Researcher: What surface does this antibody Fv cover? Its target is a helix-turn-helix transcriptional regulator from an unclassified Adlercreutzia.

Target sequence: MEERRLIGSRIAFARKAAQLNQAELGREIGVSGQTISNWETARYVPSASDVVALSKTLHCSSDFLLGLSDSFTFTQRNRSSHLR

Starting antibody: VH: EVQLVQSGAEVKKPGSSVKVSCKASGYTFTDYFMHWVRQAPGQGLEWIGYIFPLVGYPKYAQKFQGRVTLTSDKSTSTAYMELSSLRSEDTAVYYCAREKFGADALDVWGQGTTVTVSS VL: DIQMTQSPSSLSASVGDRVTITCRASEHIDNYLSWYQQKPGKVPKLLIYNADNLAEGVPSRFSGSGSGTDFTLTISSLQPEDVATYYCQHTYNLPYTFGQGTRLEIK

Predicted structure:
């Protein structure tokens, strides 16, 4: 429950930072907006493949999404110093 | 018990700045967006902006862009709103409000801080 | 910006009446709409989120419906304590604008 809440809040933040609503994010990764809502409310936990899709689409690290790091950085288009 | 307690009323001169604090308790401060909303006397609610305290990533309504700064202090679980270049039309009650987990709705509100800008 | 227009601006109704307040968005906002109640001299209180979900502790006489651009808050049987101003707010995109409010009074 606590871990689910953490992951849910980080998905919501990364989505808003990317300026997407839940329906738009769902379209980007091939799930419904309700599925995004279920993750953000901690009703369900995203699978490992869902986390990979979220990381790629939102351009942020899976470590941030999973609560393993508090550092928020975009992985591709905003980051020359971190990955390059 | 979840609570948002705001700093006291302020009387300010035009052209000055005000900084309102909002201390959170009873929940994990860094897991929730914090919003700021104001209400001028006899008027409706006006959204100012929000911040995510874990990262400090604020967003503002365009009307306030350039005059408002939202910050937070994770160590004290306190959010701040600073509004500069005050005018008489900034006279209002200013609220902090917590975003409900998993929804974009405001489920806990501070008691409000009255800011009066007098000539 | 998306504008939220509430109707009516004010109304009076009797205890026990069914009351309907509407909120119209200037653009489609799916179900990203919430309703708030503000009693005189009090802070706003969340009633409904995501168009039709009742917030915790809110009496079951309150309900929300709608999607897209047209939304409705309904009070099935008006009670004296429901005297308040009601606001809708969208959260589809920034800025998260409120409607202008609907003042509800007891006749």

Modeller: It covers a mostly helical face, where the target's hydrophobic Phe13 lies among the charged Arg5, Lys16 and Glu40. The structures and all effects on binding come from computed predictions, with nothing measured. Numbering runs sequentially along each chain, and antibody residues are marked heavy or light.

Researcher: The first trial puts tyrosine in place of heavy Asp104. What happens?

Modeller: This CDR-H3 aspartate forms a salt bridge with target Lys16. The variant ranks worse and is dropped. Its placement is too uncertain to show contacts, but a bulky ring may fit poorly in this polar spot.

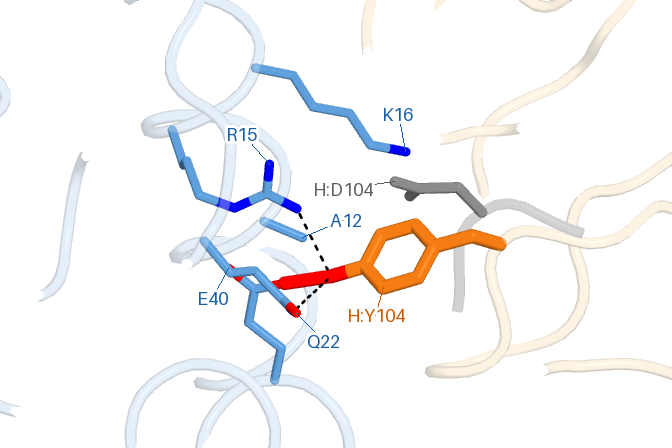
Tyrosine (orange) in place of heavy Asp104 (gray), with target residues including Arg15 and Lys16 in blue. Dashes in these pictures mark polar contacts in a single prediction; some don't hold up in repeat predictions, and the text doesn't count them.

Researcher: And isoleucine in place of heavy Lys59?

Modeller: That lysine, in CDR-H2, only grazes target Gln19. The ranking is about the same, so the starting design stays. Isoleucine finds no lasting contact, though heavy Phe33 picks up target Ala12. The position seems peripheral.

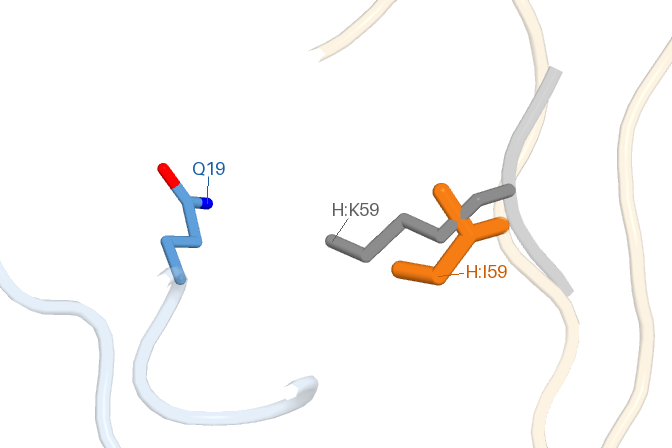
Isoleucine in place of heavy Lys59, with target Gln19.

Researcher: What about valine in place of heavy Phe52?

Modeller: This CDR-H2 ring rests against target Phe13. Predicted binding is far weaker, and the phenylalanine is kept. No reliable arrangement of the complex emerges. Valine is hydrophobic too, but probably too short to replace the contact between the rings.

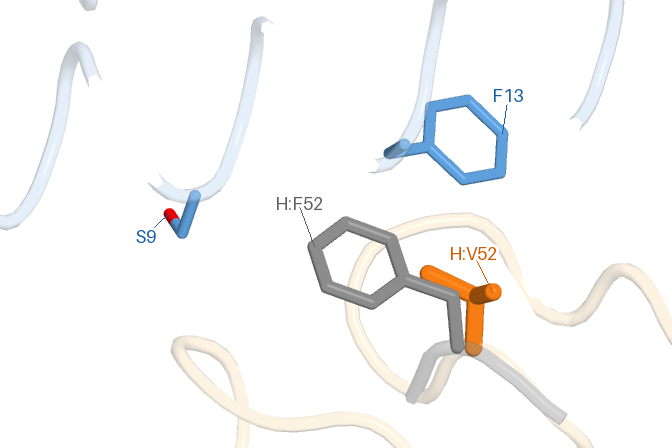
Valine in place of heavy Phe52, overlaid on the earlier design's pose, with target Ser9 and Phe13.

Researcher: How does lysine in place of heavy Gly102 fare?

Modeller: The glycine, in CDR-H3, skims target Gln22, Ser37, Glu40 and Thr41. Lysine ranks far lower and is discarded. The binding geometry becomes uncertain. Although target Glu40 offers an opposite charge, there may be no room for a long side chain.

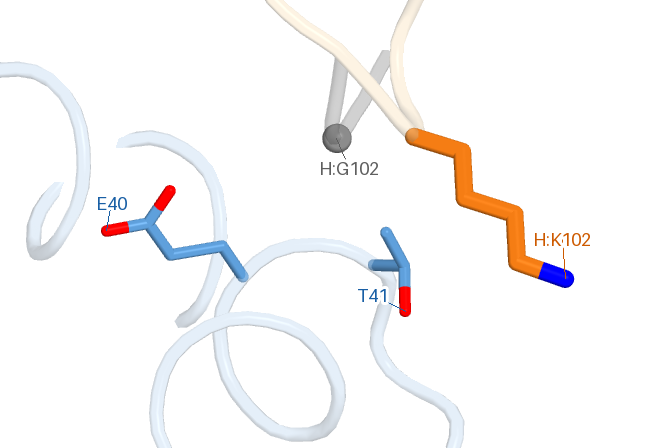
Lysine in place of heavy Gly102, with target Glu40 and Thr41.

Researcher: What does tryptophan in place of heavy Phe33 do?

Modeller: From CDR-H1, the phenylalanine lies against target Phe13 and Lys16. The change is predicted to diminish binding greatly and is not kept. The antibody has no convincing placement, perhaps because the larger ring overfills a snug site.

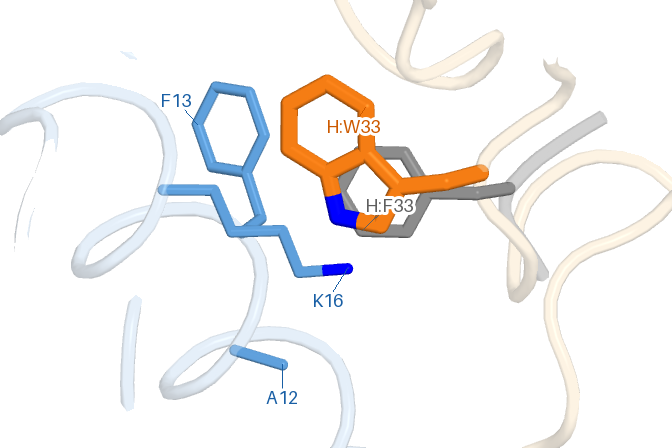
Tryptophan in place of heavy Phe33, with target Ala12, Phe13 and Lys16.

Researcher: And glutamine in place of heavy Phe101?

Modeller: This CDR-H3 ring spreads across target Arg5, Gly8, Ser9, Glu40 and Thr41. Glutamine ranks better, giving a new best design so far. It packs only against Arg5, while the backbone of heavy Gly102 gains a hydrogen bond to target Gln22. A flexible, polar side chain plausibly suits this largely polar patch and lets the loop settle, even though it touches less.

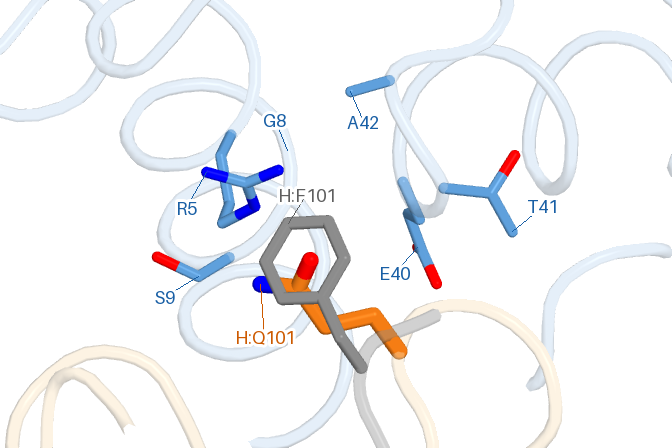
Glutamine in place of heavy Phe101, with target residues including Arg5, Ser9 and Glu40.

Researcher: On that design, what comes of methionine in place of heavy Phe33?

Modeller: Here the ring contacts target Ala12, Phe13 and Lys16. Methionine is far inferior by the score, so phenylalanine stays. The complex cannot be placed with confidence. Since tryptophan also fares badly, the site seems to need a flat ring of about phenylalanine's size.

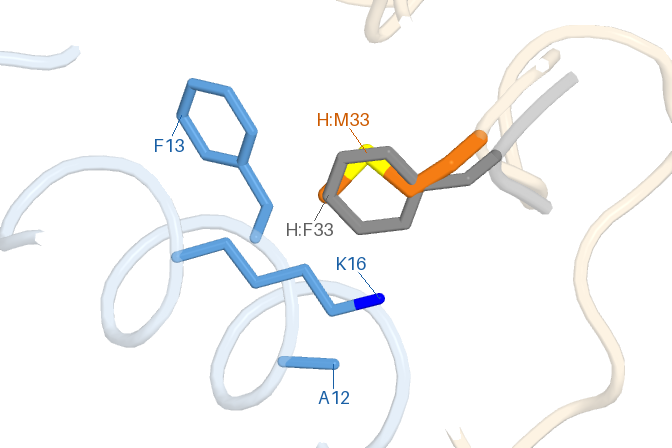
Methionine in place of heavy Phe33, with target Ala12, Phe13 and Lys16.

Researcher: What about methionine in place of heavy Asp31?

Modeller: The aspartate, in CDR-H1, makes only glancing contact with target Arg5, Leu6 and Ser9. Predicted binding is far stronger, and this becomes the best design so far. Methionine nestles against those same residues, its backbone hydrogen-bonds to Ser9, and heavy Tyr32 regains a hydrogen bond to Arg5. The nonpolar chain probably covers the leucine and the arginine's hydrocarbon stem better than a short carboxylate can.

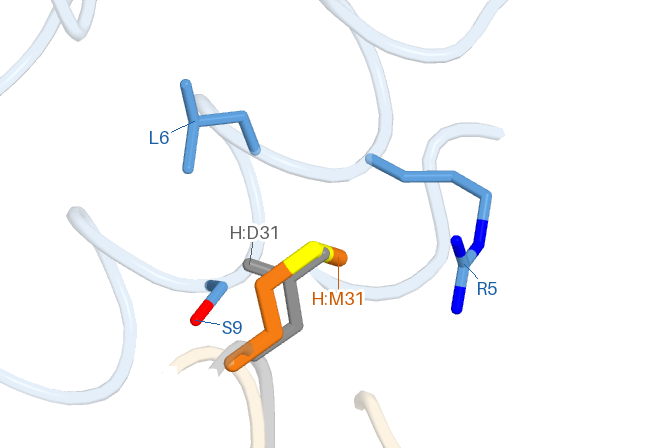
Methionine in place of heavy Asp31, with target Arg5, Leu6 and Ser9.

Researcher: How does phenylalanine in place of heavy Tyr57 compare?

Modeller: This CDR-H2 tyrosine leans on target Phe13 and Ala17. The ranking is essentially unchanged, and the change is not adopted. Phenylalanine keeps the same contacts, suggesting that the hydroxyl adds little.

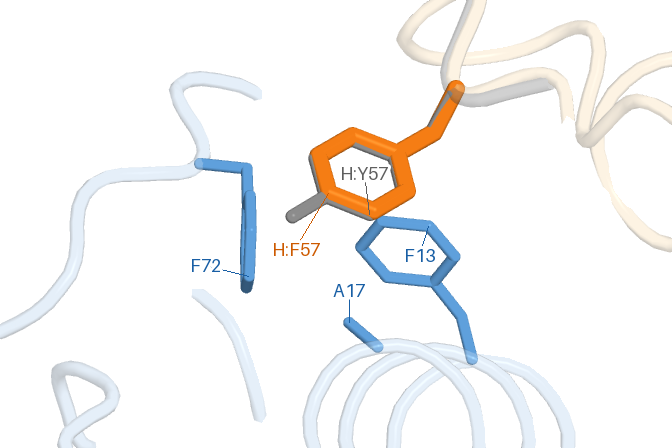
Phenylalanine in place of heavy Tyr57, with target Phe13, Ala17 and Phe72.

Researcher: And glutamine in place of light Tyr32?

Modeller: The CDR-L1 tyrosine sits against target Asn21 and Ala23 and hydrogen-bonds to the latter's backbone. Glutamine ranks lower and is set aside. It holds no stable contact, although heavy Gln101 gains a hydrogen bond to the backbone of target Glu40. The rigid ring likely supplies both packing and the reach to position its hydroxyl.

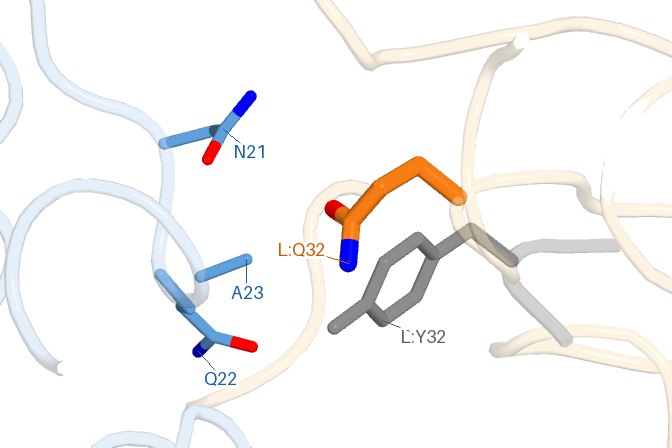
Glutamine in place of light Tyr32, with target Asn21, Gln22 and Ala23.

Researcher: What if phenylalanine in place of heavy Tyr57 comes with serine in place of light Asn31?

Modeller: The tyrosine contacts target Phe13 and Ala17, while the CDR-L1 asparagine has no consistent partner on the target. The pair ranks about level with the best design so far, and neither is kept. Phenylalanine preserves the packing and serine stays unengaged, which may be why little changes.

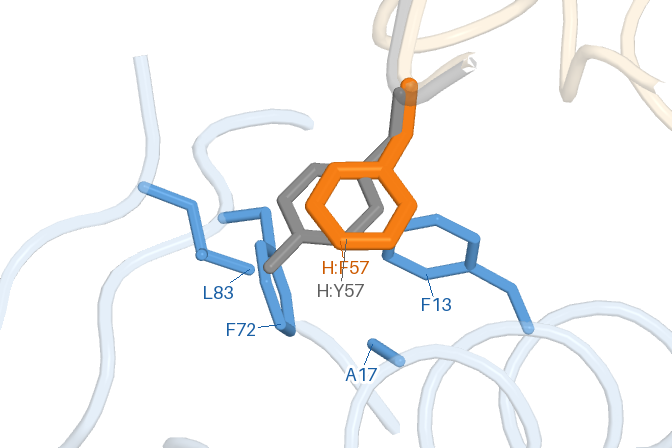
Phenylalanine in place of heavy Tyr57, with target Phe13, Ala17, Phe72 and Leu83.

Researcher: How about phenylalanine in place of heavy Glu99, together with serine in place of heavy Asp104?

Modeller: Both CDR-H3 acids form salt bridges with target Lys16, and the aspartate here also pairs with target Arg15. The variant ranks far worse, so both acids remain. No dependable binding mode appears. Removing both negative charges probably leaves Lys16 uncompensated, but this trial cannot divide the loss between the changes.

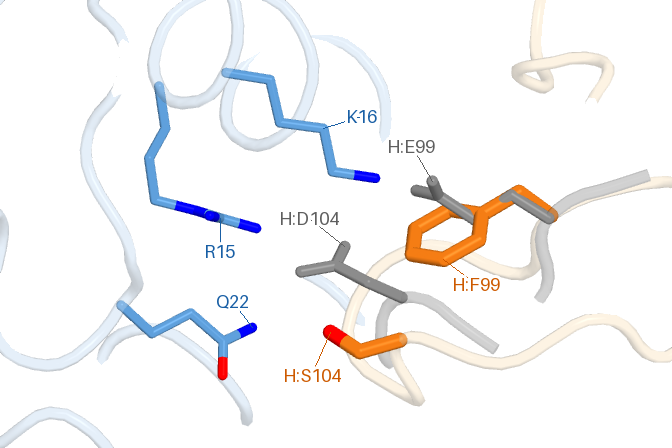
Phenylalanine in place of heavy Glu99 and serine in place of heavy Asp104, with target Arg15, Lys16 and Gln22.

Researcher: What does glutamate in place of light Tyr96 do?

Modeller: This CDR-L3 tyrosine just brushes target Lys16. Predicted binding is weaker, and tyrosine is retained. Glutamate likewise only brushes the lysine, forming no salt bridge, while heavy Gln101 gains a hydrogen bond to the backbone of target Glu40. These contacts don't explain the decline.

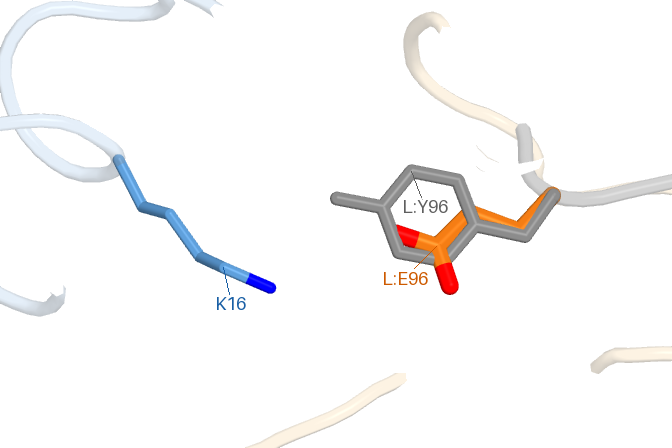
Glutamate in place of light Tyr96, with target Lys16.

Researcher: And threonine in place of heavy Asp104?

Modeller: The aspartate pairs with the charges of target Arg15 and Lys16. Threonine ranks about the same and is not carried forward. It hydrogen-bonds to Lys16. Heavy Phe33 and heavy Val55 gain packing against target Ala12 and Phe72, respectively, while hydrogen bonds from heavy Met31 to target Ser9 and from heavy Gln101 to target Arg5 disappear. A small polar residue apparently suffices, so tyrosine's earlier cost may reflect bulk more than lost charge.

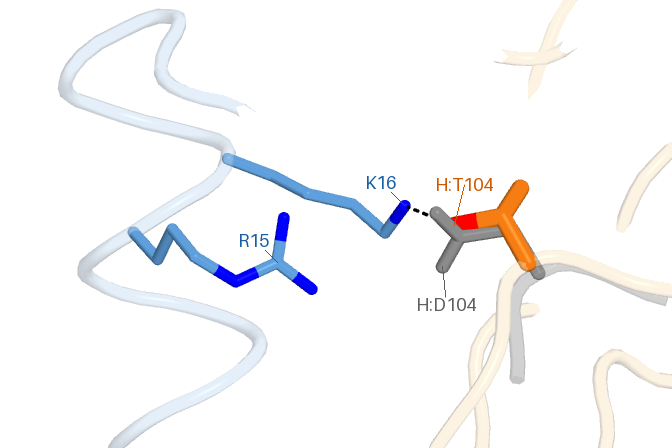
Threonine in place of heavy Asp104, with target Arg15 and Lys16.

Researcher: What happens with phenylalanine in place of heavy Tyr57 plus leucine in place of heavy Ala103?

Modeller: The tyrosine rests on target Phe13 and Ala17, and the CDR-H3 alanine makes no persistent contact. Together the changes are predicted to boost binding, and both are carried forward. Leucine reaches target Thr41, and phenylalanine adds target Phe74 to the existing contacts. Heavy Gln101 also gains packing against target Ser9 and a hydrogen bond to the backbone of target Glu40. Because phenylalanine alone makes little difference, leucine's longer reach is the likelier cause, though the two may cooperate.

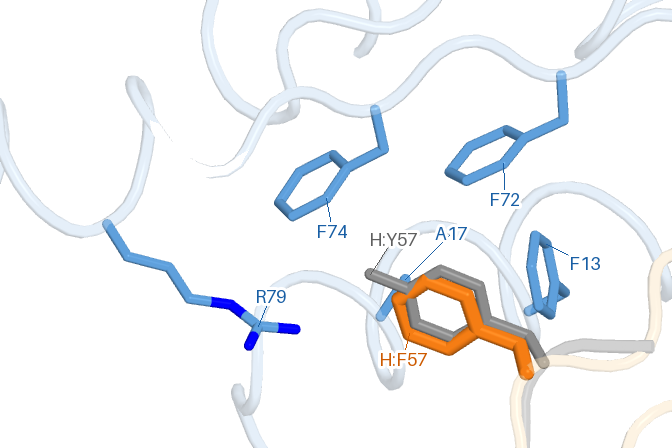
Phenylalanine in place of heavy Tyr57, with target residues including Phe13, Ala17 and Phe74.

Researcher: And isoleucine in place of heavy Phe52, with aspartate in place of light Tyr96?

Modeller: The phenylalanine meets target Phe13, and the tyrosine lightly touches target Lys16. This variant ranks far lower and is dropped. Its position on the target is unresolved. Other substitutions at each site rank lower on their own, so losing either ring could contribute.

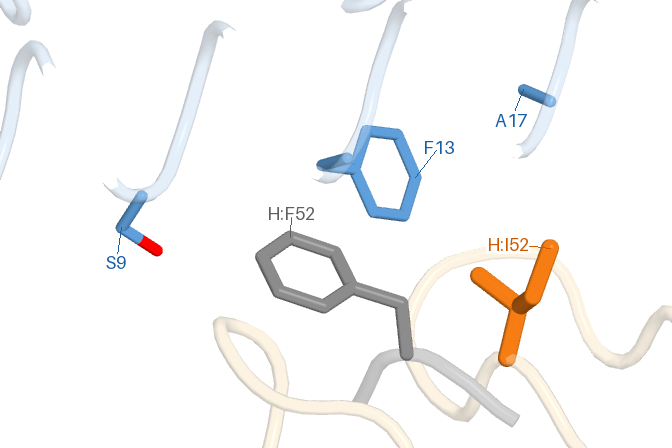
Isoleucine in place of heavy Phe52, with target Ser9, Phe13 and Ala17.

Researcher: Which design ranks highest overall?

Modeller: The one whose heavy chain has methionine in place of Asp31, phenylalanine in place of Tyr57, glutamine in place of Phe101 and leucine in place of Ala103. It ranks far better than the start, and its interface is predicted with confidence.

Final antibody: VH: EVQLVQSGAEVKKPGSSVKVSCKASGYTFTMYFMHWVRQAPGQGLEWIGYIFPLVGFPKYAQKFQGRVTLTSDKSTSTAYMELSSLRSEDTAVYYCAREKQGLDALDVWGQGTTVTVSS VL: DIQMTQSPSSLSASVGDRVTITCRASEHIDNYLSWYQQKPGKVPKLLIYNADNLAEGVPSRFSGSGSGTDFTLTISSLQPEDVATYYCQHTYNLPYTFGQGTRLEIK

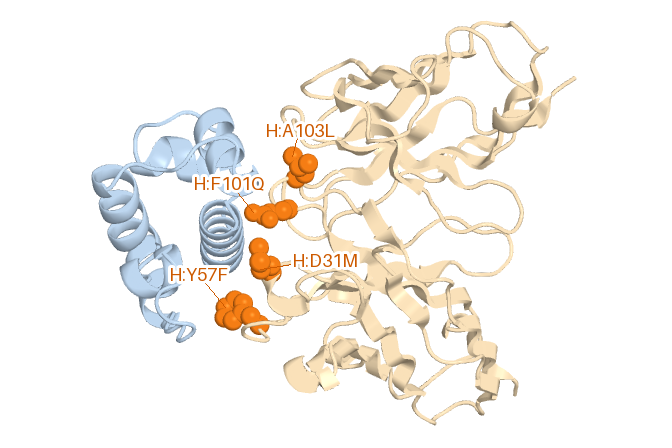
The whole final complex, with the target pale blue, the antibody pale orange and the changed side chains as orange spheres.

Researcher: So what does this target want from a binder?

Modeller: The predictions favor aromatic rings around target Phe13: phenylalanine at heavy 33 and 52, and phenylalanine or tyrosine at heavy 57. At target Lys16 they favor keeping heavy Glu99, though it is never changed alone, with a small acidic or polar partner at heavy 104. They also favor nonpolar methionine at heavy 31 against target Leu6, polar glutamine at heavy 101, probably leucine at heavy 103, and tyrosines at light 32 and 96.

They argue against resizing or removing the rings at heavy 33 and 52, crowding heavy 102 or 104, and removing both acids beside target Lys16. Nor do they reward adding a charge merely because an opposite one lies nearby, as with lysine at heavy 102 or glutamate at light 96.